A protein surface that mixes exposed hydrocarbon with polar groups poses a double problem. A binder must cover the greasy side chains closely, yet supply a partner for any charge or backbone group that it cuts off from water. The site considered here, on bacterial ATP phosphoribosyltransferase, is of this kind: leucines and a methionine lie beside a polar loop and positively charged side chains.

Target sequence: MSKKNTIRIAVPRGRILSELRLILKEINLLPDESLYDDNCRKLSFESNNSNIEFIKVRAFDVCTFVAFGAAQIGVAGSDIIEEFDYSEVYSPISLGIGRCRLSVAALKSLLKNEDPQMWSNIRVATKYPKITKEFFADKGVQVEAIKLNGSVELATKLLMCRRIVDLVSSGKTLKENGLVEVEKILDVESKLIVNRSAYKTDYSNIAKIISKFKKKKKD

The starting design is a helical minibinder of 92 residues: PSEDEIYAMLIKKSRVLLKKVLEIVEKDKVTEEDLKVVREKLEQAEPYLKELQRRRKKYKYSELQSKILDTFIEVYDFFKAFLEREEERFRQ

Predicted starting complex, target first:
Amino acid sequence: MSKKNTIRIAVPRGRILSELRLILKEINLLPDESLYDDNCRKLSFESNNSNIEFIKVRAFDVCTFVAFGAAQIGVAGSDIIEEFDYSEVYSPISLGIGRCRLSVAALKSLLKNEDPQMWSNIRVATKYPKITKEFFADKGVQVEAIKLNGSVELATKLLMCRRIVDLVSSGKTLKENGLVEVEKILDVESKLIVNRSAYKTDYSNIAKIISKFKKKKKD
Amino acid sequence: PSEDEIYAMLIKKSRVLLKKVLEIVEKDKVTEEDLKVVREKLEQAEPYLKELQRRRKKYKYSELQSKILDTFIEVYDFFKAFLEREEERFRQ
């Protein structure tokens, strides 16, 4: 009867989902365990609350799913929220997981041979073309962004660009690939995001879910 | 042509081929047909990289030239390993 208003929560594939699992357990919002199985091809997962289901998507698609209403709620990194910058997306709380930074990096060998006077226009490989263009524009540098999904260091290794913009955690992966971090752009953490129209039209149900996530910090 | 001109030509030819492989590897879904193209491009790149290595033994490349060559070989090896893993997955 009134169960047609299922709330869908979009969650990202990968490492953030593992960290989210602990939060979901703490707030007693338990999706079907197959959500956590990397071999499961299902998109949608029921939970212990019949009014709530989960949708497992690529991390870079979460904001789009929420912005266009395919999900009412999602979990997304602040890097992705900033890159897509959808006006329809509201980010009420930080989850305290997925902490890292978005930074400019370069091959260590190329830094010694650079001439800063040539920085009027550069190529940068990144998953984040919007953030990257804005960051360098503030410095008076125009960027030709090479948008790549995961192999950004290979672009600089193939001499397609002098800089990359990518996520950095401990810095070990950069060092192992002969890269050095040049400059931090922003700090990253995962946040709960909400479709603004859904928040307006189904306020009581969505606010209850937001409330659950907020209360985890008190324990 | 000078040795530096030969180096630049072979690096350029290798880069064009490795760039095409990168574009395929970056796809959301890599098909068996894609893997045939990857194999073809890597097979085309291998003789250029081997020739660069042979010439490095004979000529003294600059430190930068040598680091670039080593990096291209590293990328080639990475793509070769990717190809072998993906071909094995399709056989299973």

All structures and outcomes here are computed predictions, untested by experiment.

The binder's helices 1 and 3 cover a hydrophobic patch formed by target L154, A155, L158, L159 and M160. Helix 1 also meets the target loop from L148 to S151, and acidic binder residues pair with target R58 and K157. Each variant is made from the best design so far, called the parent, and edited positions always belong to the binder.

## Variant 1: A81→D

A81, in helix 3, has no consistent contact with the target. Changing it to aspartate is predicted to impair binding, and the variant cannot be placed reliably on the target. Contacts do not explain this, although aspartate favors helices much less than alanine does and may unsettle the binder itself.

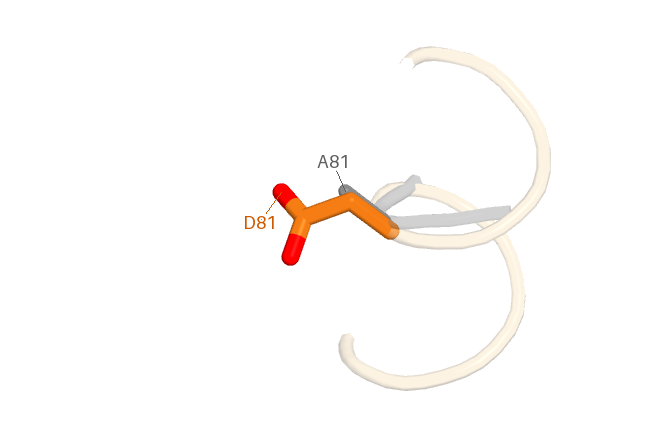
A81→D laid onto the parent's pose, with the old side chain gray and the new one orange; target residues, blue in the close-ups, are too distant to appear here. Here and below, any dashes link polar atoms that lie close in one sampled model; the text goes by what most predictions agree on, which may be fewer bonds.

## Variant 2: F72→N

F72, in helix 3, rests its ring against target L158 and L159. The asparagine variant scores below the parent and has no dependable binding geometry. A small polar amide is probably a poor substitute for a broad nonpolar ring over leucines.

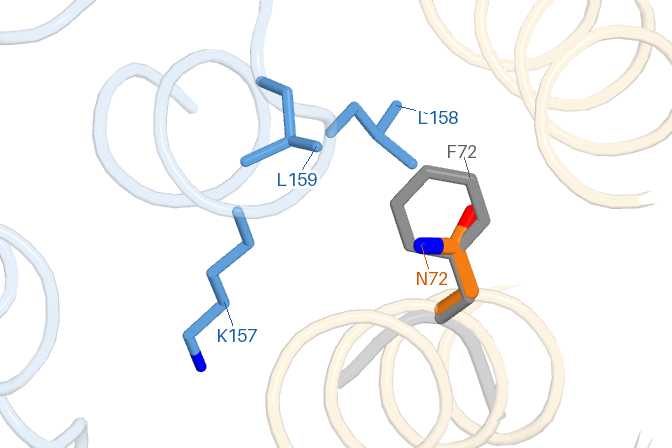
F72→N on the parent's pose, with target K157, L158 and L159.

## Variant 3: V25→S and V75→D

V25 in helix 1 makes no lasting target contact, whereas V75 in helix 3 lies against target K157 and L158. Together the edits are predicted to be very harmful, and no clear placement emerges. Burying a carboxylate beside leucine could be costly even with a lysine nearby, but the serine might also weaken the fold, and the effects cannot be separated.

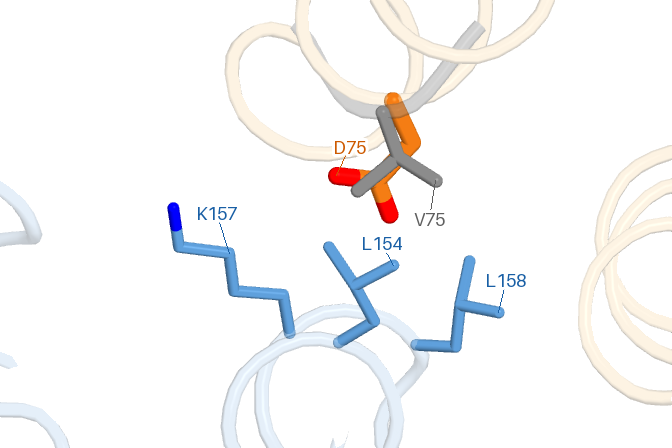
V75→D on the parent's pose, with target L154, K157 and L158.

## Variant 4: D28→L

D28 sits in a binder loop and forms a salt bridge with target R58. Leucine here is predicted to impair binding. The new contacts are uncertain, but leucine has no charge to offer the arginine, so loss of the ion pair is a plausible cause.

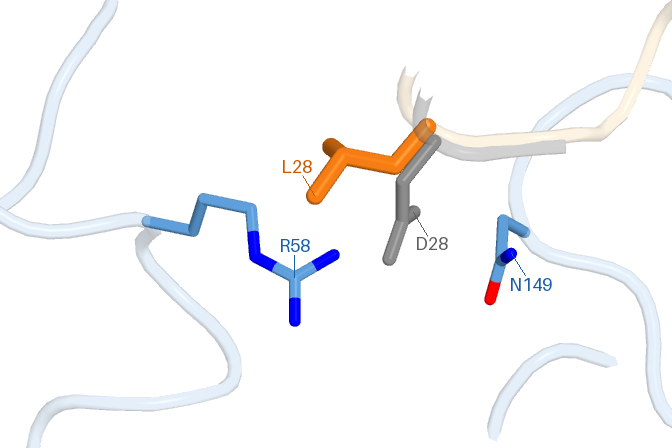
D28→L on the parent's pose, with target R58 and N149.

## Variant 5: L18→S and F78→Y

L18 in helix 1 touches target L158, and F78 in helix 3 touches target L154. The variant scores far below the parent, with no trustworthy model of the complex. Each edit brings a hydroxyl to a nonpolar contact, and serine also removes bulk. Either or both could be responsible.

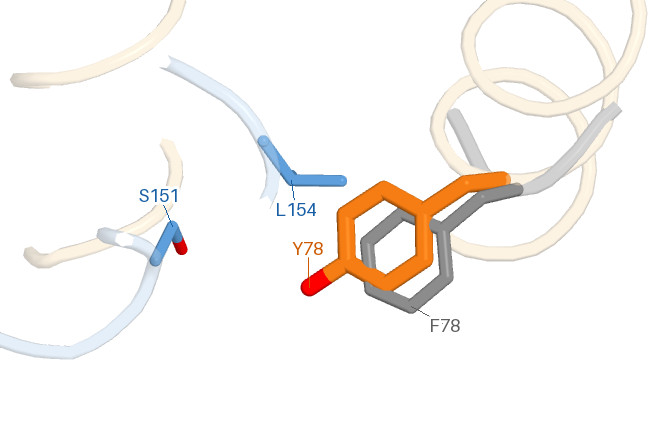
F78→Y on the parent's pose, with target S151 and L154.

## Variant 6: F72→E

Glutamate now replaces the ring that covers target L158 and L159. The edit is predicted to impair binding severely, and it leaves the binder's position unresolved. The loss exceeds that with asparagine, consistent with a charge being harder to bury against hydrocarbon than a neutral amide.

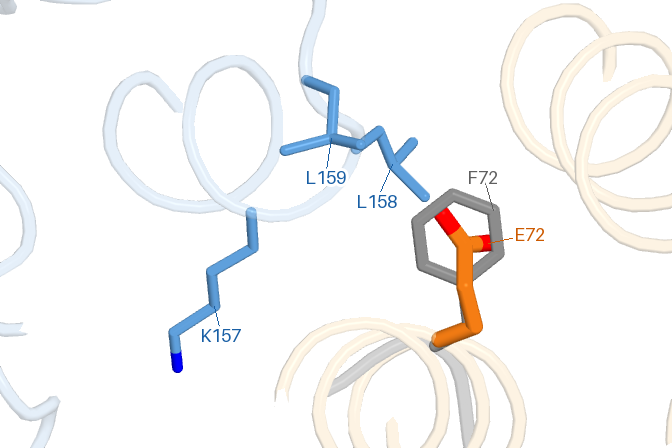
F72→E on the parent's pose, with target K157, L158 and L159.

## Variant 7: E26→D

E26, in helix 1, lies against target L148, N149 and S151. It hydrogen-bonds to the backbone of target N149, G150 and S151 and to the S151 side chain, while its own backbone bonds to N149. Shortening it to aspartate is predicted to improve binding, and this variant becomes the parent.

D26 keeps the interactions with target L148, N149 and G150 but gives up S151. Elsewhere, binder R15 loses its hydrogen bond to the backbone of target L159. The contacts alone therefore do not explain the gain. Perhaps the shorter side chain sacrifices less freedom of motion when it settles against the loop.

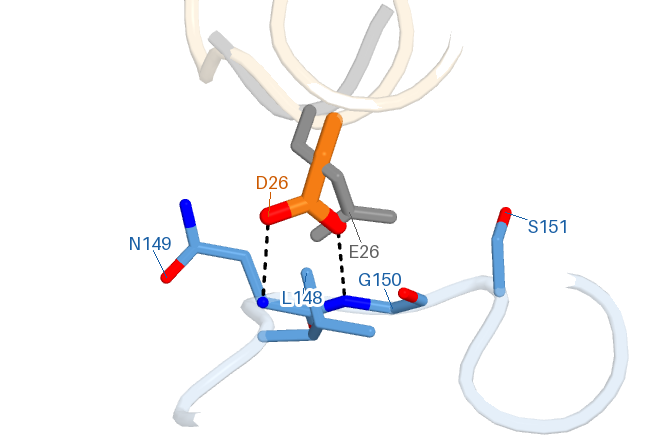
E26→D with target L148, N149, G150 and S151.

## Variant 8: F79→V

F79, in helix 3, presses against target L154. Valine in its place is predicted to be very harmful, and no reliable complex results. Valine is still hydrophobic, which suggests that this position also depends on the ring's reach or shape.

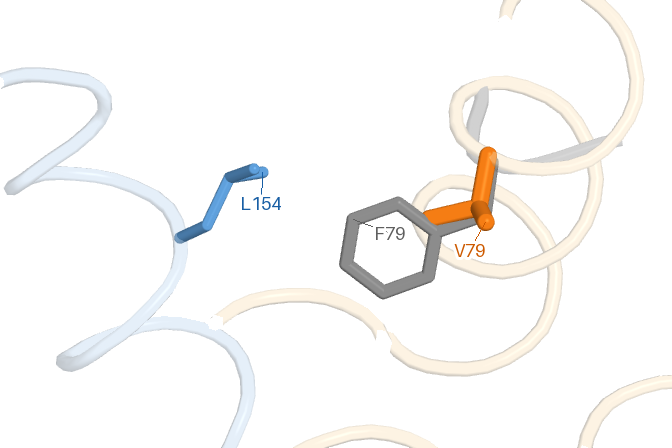
F79→V on the parent's pose, with target L154.

## Variant 9: L18→N

Binder L18 makes a leucine-to-leucine contact with target L158. With asparagine there, the design scores far below the parent and lacks a well-defined placement. This single edit points to a need for nonpolar bulk at position 18. It also suggests that serine could account for the loss in variant 5, leaving the effect of F78→Y unknown.

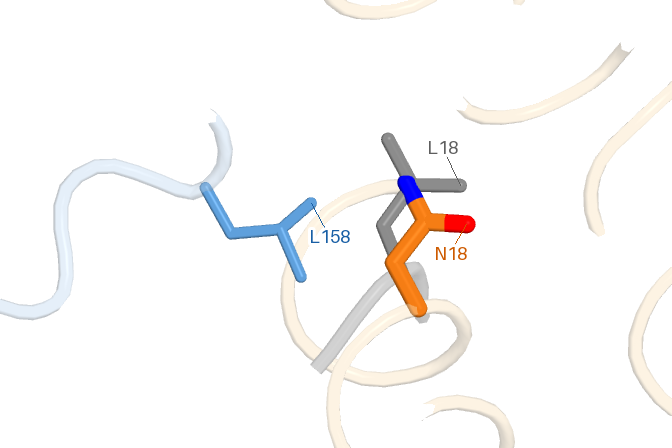
L18→N with target L158.

## Variant 10: R15→Q

In the parent, R15 of helix 1 leans on target L158 without forming a hydrogen bond to the target. Glutamine is predicted to be helpful and is carried forward alongside D26. Q15 hydrogen-bonds to the backbone of target L158 and L159. Even hydrophobic residues have polar backbones, and a shorter, neutral amide seems well suited to meeting them here.

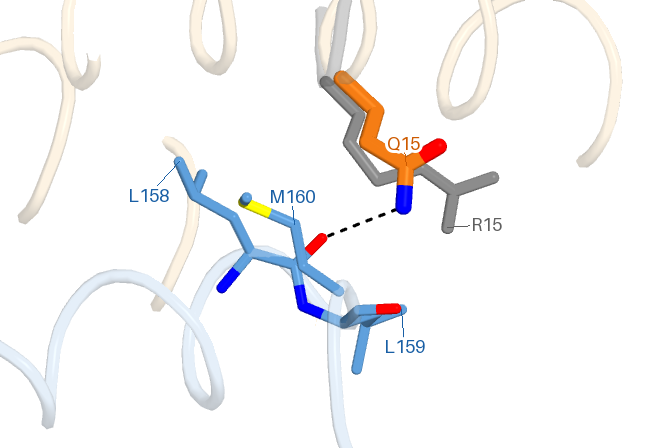
R15→Q with target L158, L159 and M160.

## Variant 11: K19→M and D28→W

K19 in helix 1 lies along target M160, and D28 pairs with target R58. The combined edits are predicted to impair binding. M19 still touches M160, while W28 rests against target R58 and N149 and hydrogen-bonds to the latter. As in variant 4 the salt bridge is gone, and the new contacts may not repay its loss, though the methionine could also contribute.

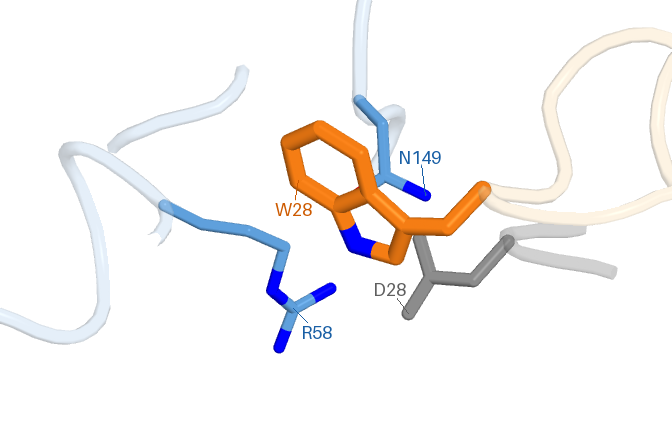
D28→W with target R58 and N149.

## Variant 12: K67→F

K67, in helix 3, only grazes target S109. The phenylalanine variant scores below the parent. The binder is modelled in a different pose, with F67 against target R123, V124, E144, I146 and C161. In this sequence, the added ring may favor a competing arrangement that suits the rest of the interface less well.

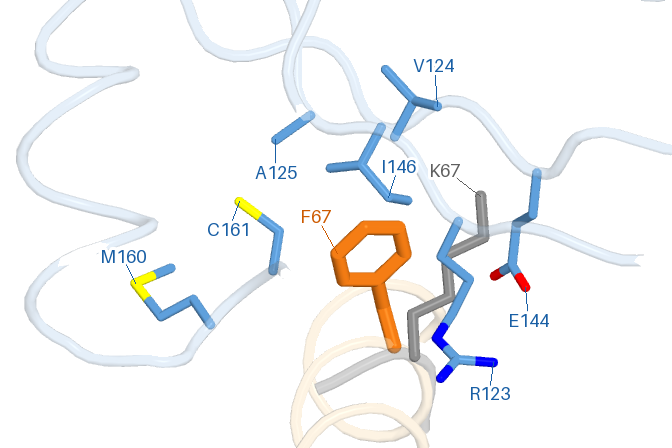
K67→F with the parent laid onto the new pose, near target R123, V124, E144, I146 and C161.

## Variant 13: L64→D

L64, also in helix 3, makes marginal contact with target S109, L110 and N113. Aspartate here is predicted to be harmful. D64 has no persistent target contact, although binder L22 gains packing against target L158, as does binder D28 against target R58. The loss may reflect weaker nonpolar cover at the rim or a less stable helix.

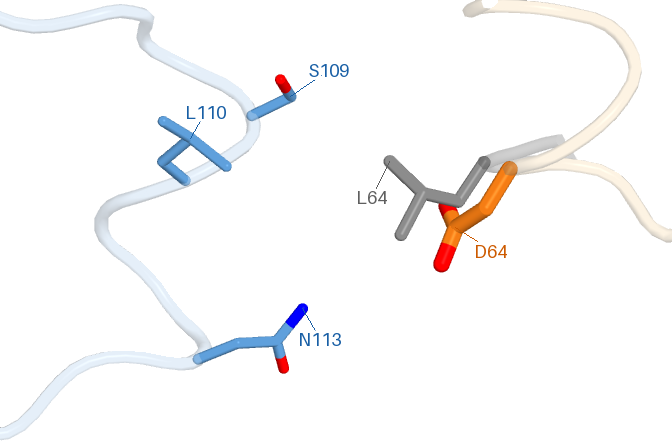
L64→D with target S109, L110 and N113.

## Variant 14: F79→I

Isoleucine replaces the F79 ring that meets target L154. This is predicted to impair binding greatly, and the bound arrangement is again uncertain. Isoleucine is larger than valine, but both branch close to the backbone and lack a flat aromatic face. The ring may be needed to reach the target, to support the binder's own core, or both.

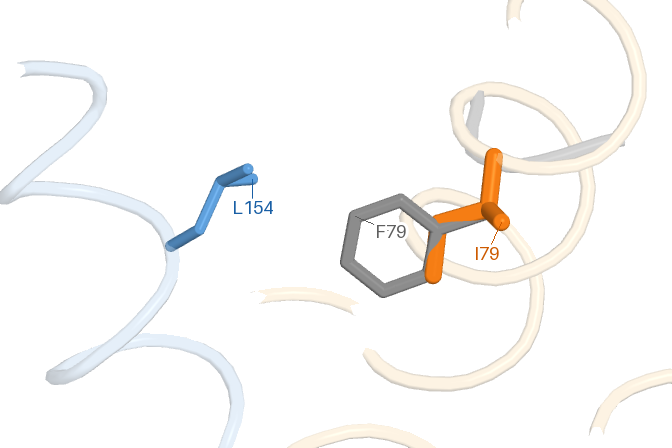
F79→I on the parent's pose, with target L154.

## Variant 15: L22→I and E74→D

L22 in helix 1 nestles among target L154, A155 and M160, while E74 in helix 3 only brushes target K157 in this parent. The variant scores far below the parent.

The binder sits differently, with I22 on target L159. D74 lies against target L148 and N149, hydrogen-bonding to N149 and the backbone of N149 and G150. Both edits preserve chemical class, so altered shape or reach is the likely cause, but neither can be singled out.

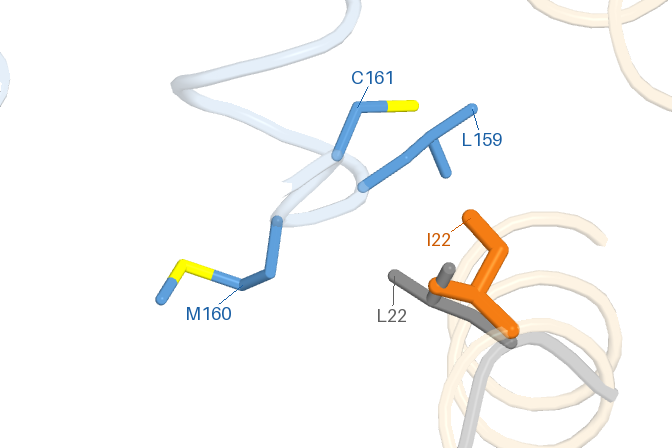
L22→I with the parent laid onto the new pose, near target L159, M160 and C161.

## Variant 16: D26→Q and F72→V

D26 engages the target loop at L148, N149 and G150, and F72 covers target L158 and L159. Editing both is predicted to be very harmful and yields no credible placement. Glutamine lengthens and neutralizes the side chain facing the loop, while valine shrinks the cover over the leucines. Either change might account for the result.

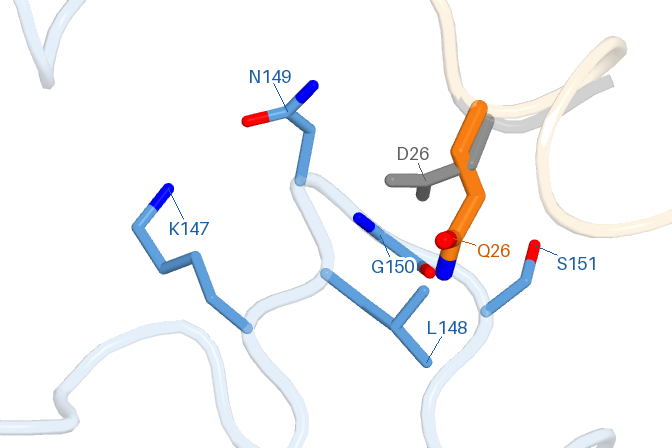
D26→Q on the parent's pose, with target K147, L148, N149, G150 and S151.

## Variant 17: E23→Y and K67→F

E23 in helix 1 has no stable target contact, and K67 just reaches target S109. The pair is predicted to improve binding, and both edits are kept. Y23 lies against target L148 and M160, F67 covers target L107, S109 and L110, and binder L22 adds a contact with target L158.

K67→F alone scores below this same parent, so the tyrosine makes the difference when F67 is present. It may hold helix 1 in the original pose, letting F67 extend the interface. Whether F67 adds anything to Y23 is unknown, since the tyrosine is not tried alone.

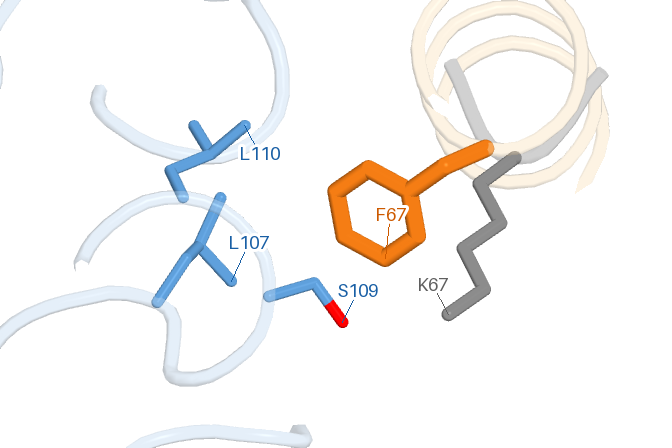
K67→F with target L107, S109 and L110.

## What the predictions favor

The best design is variant 17, which carries R15→Q, E23→Y, E26→D and K67→F. It scores far above the starting design, and its interface is predicted with confidence.

Its sequence: PSEDEIYAMLIKKSQVLLKKVLYIVDKDKVTEEDLKVVREKLEQAEPYLKELQRRRKKYKYSELQSFILDTFIEVYDFFKAFLEREEERFRQ

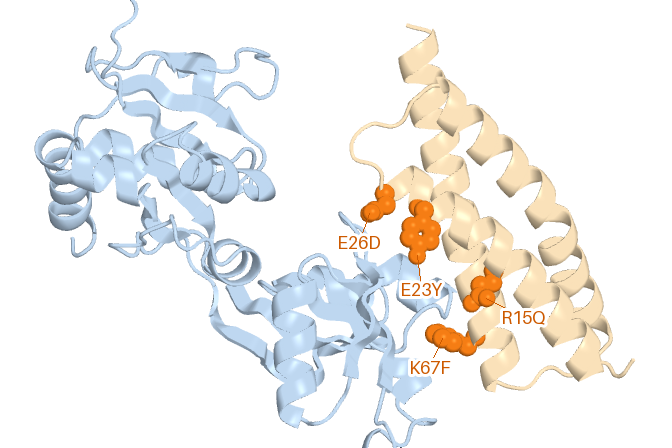
The final complex, with the target pale blue, the binder pale orange and the side chains that differ from the start as orange spheres.

The predictions favor a closely fitted nonpolar face over target L154, L158, L159 and M160. The clearest evidence is for leucine at binder position 18 and phenylalanine at 72 and 79. Binder L22, V75 and F78 belong to the same face, though they are edited only in pairs. Tyrosine at 23 widens the covered area, and phenylalanine at 67 is favored only in its company.

Around this core, the preferred side chains are compact and polar: glutamine at 15 for the backbone of target L158, aspartate at 26 for the backbone of target N149 and G150, and aspartate at 28 for target R58. The predictions argue against polar or charged residues in the nonpolar face, valine or isoleucine at 79, aspartate at helical positions 64 and 81, and trading the charge at 28 for hydrophobic bulk.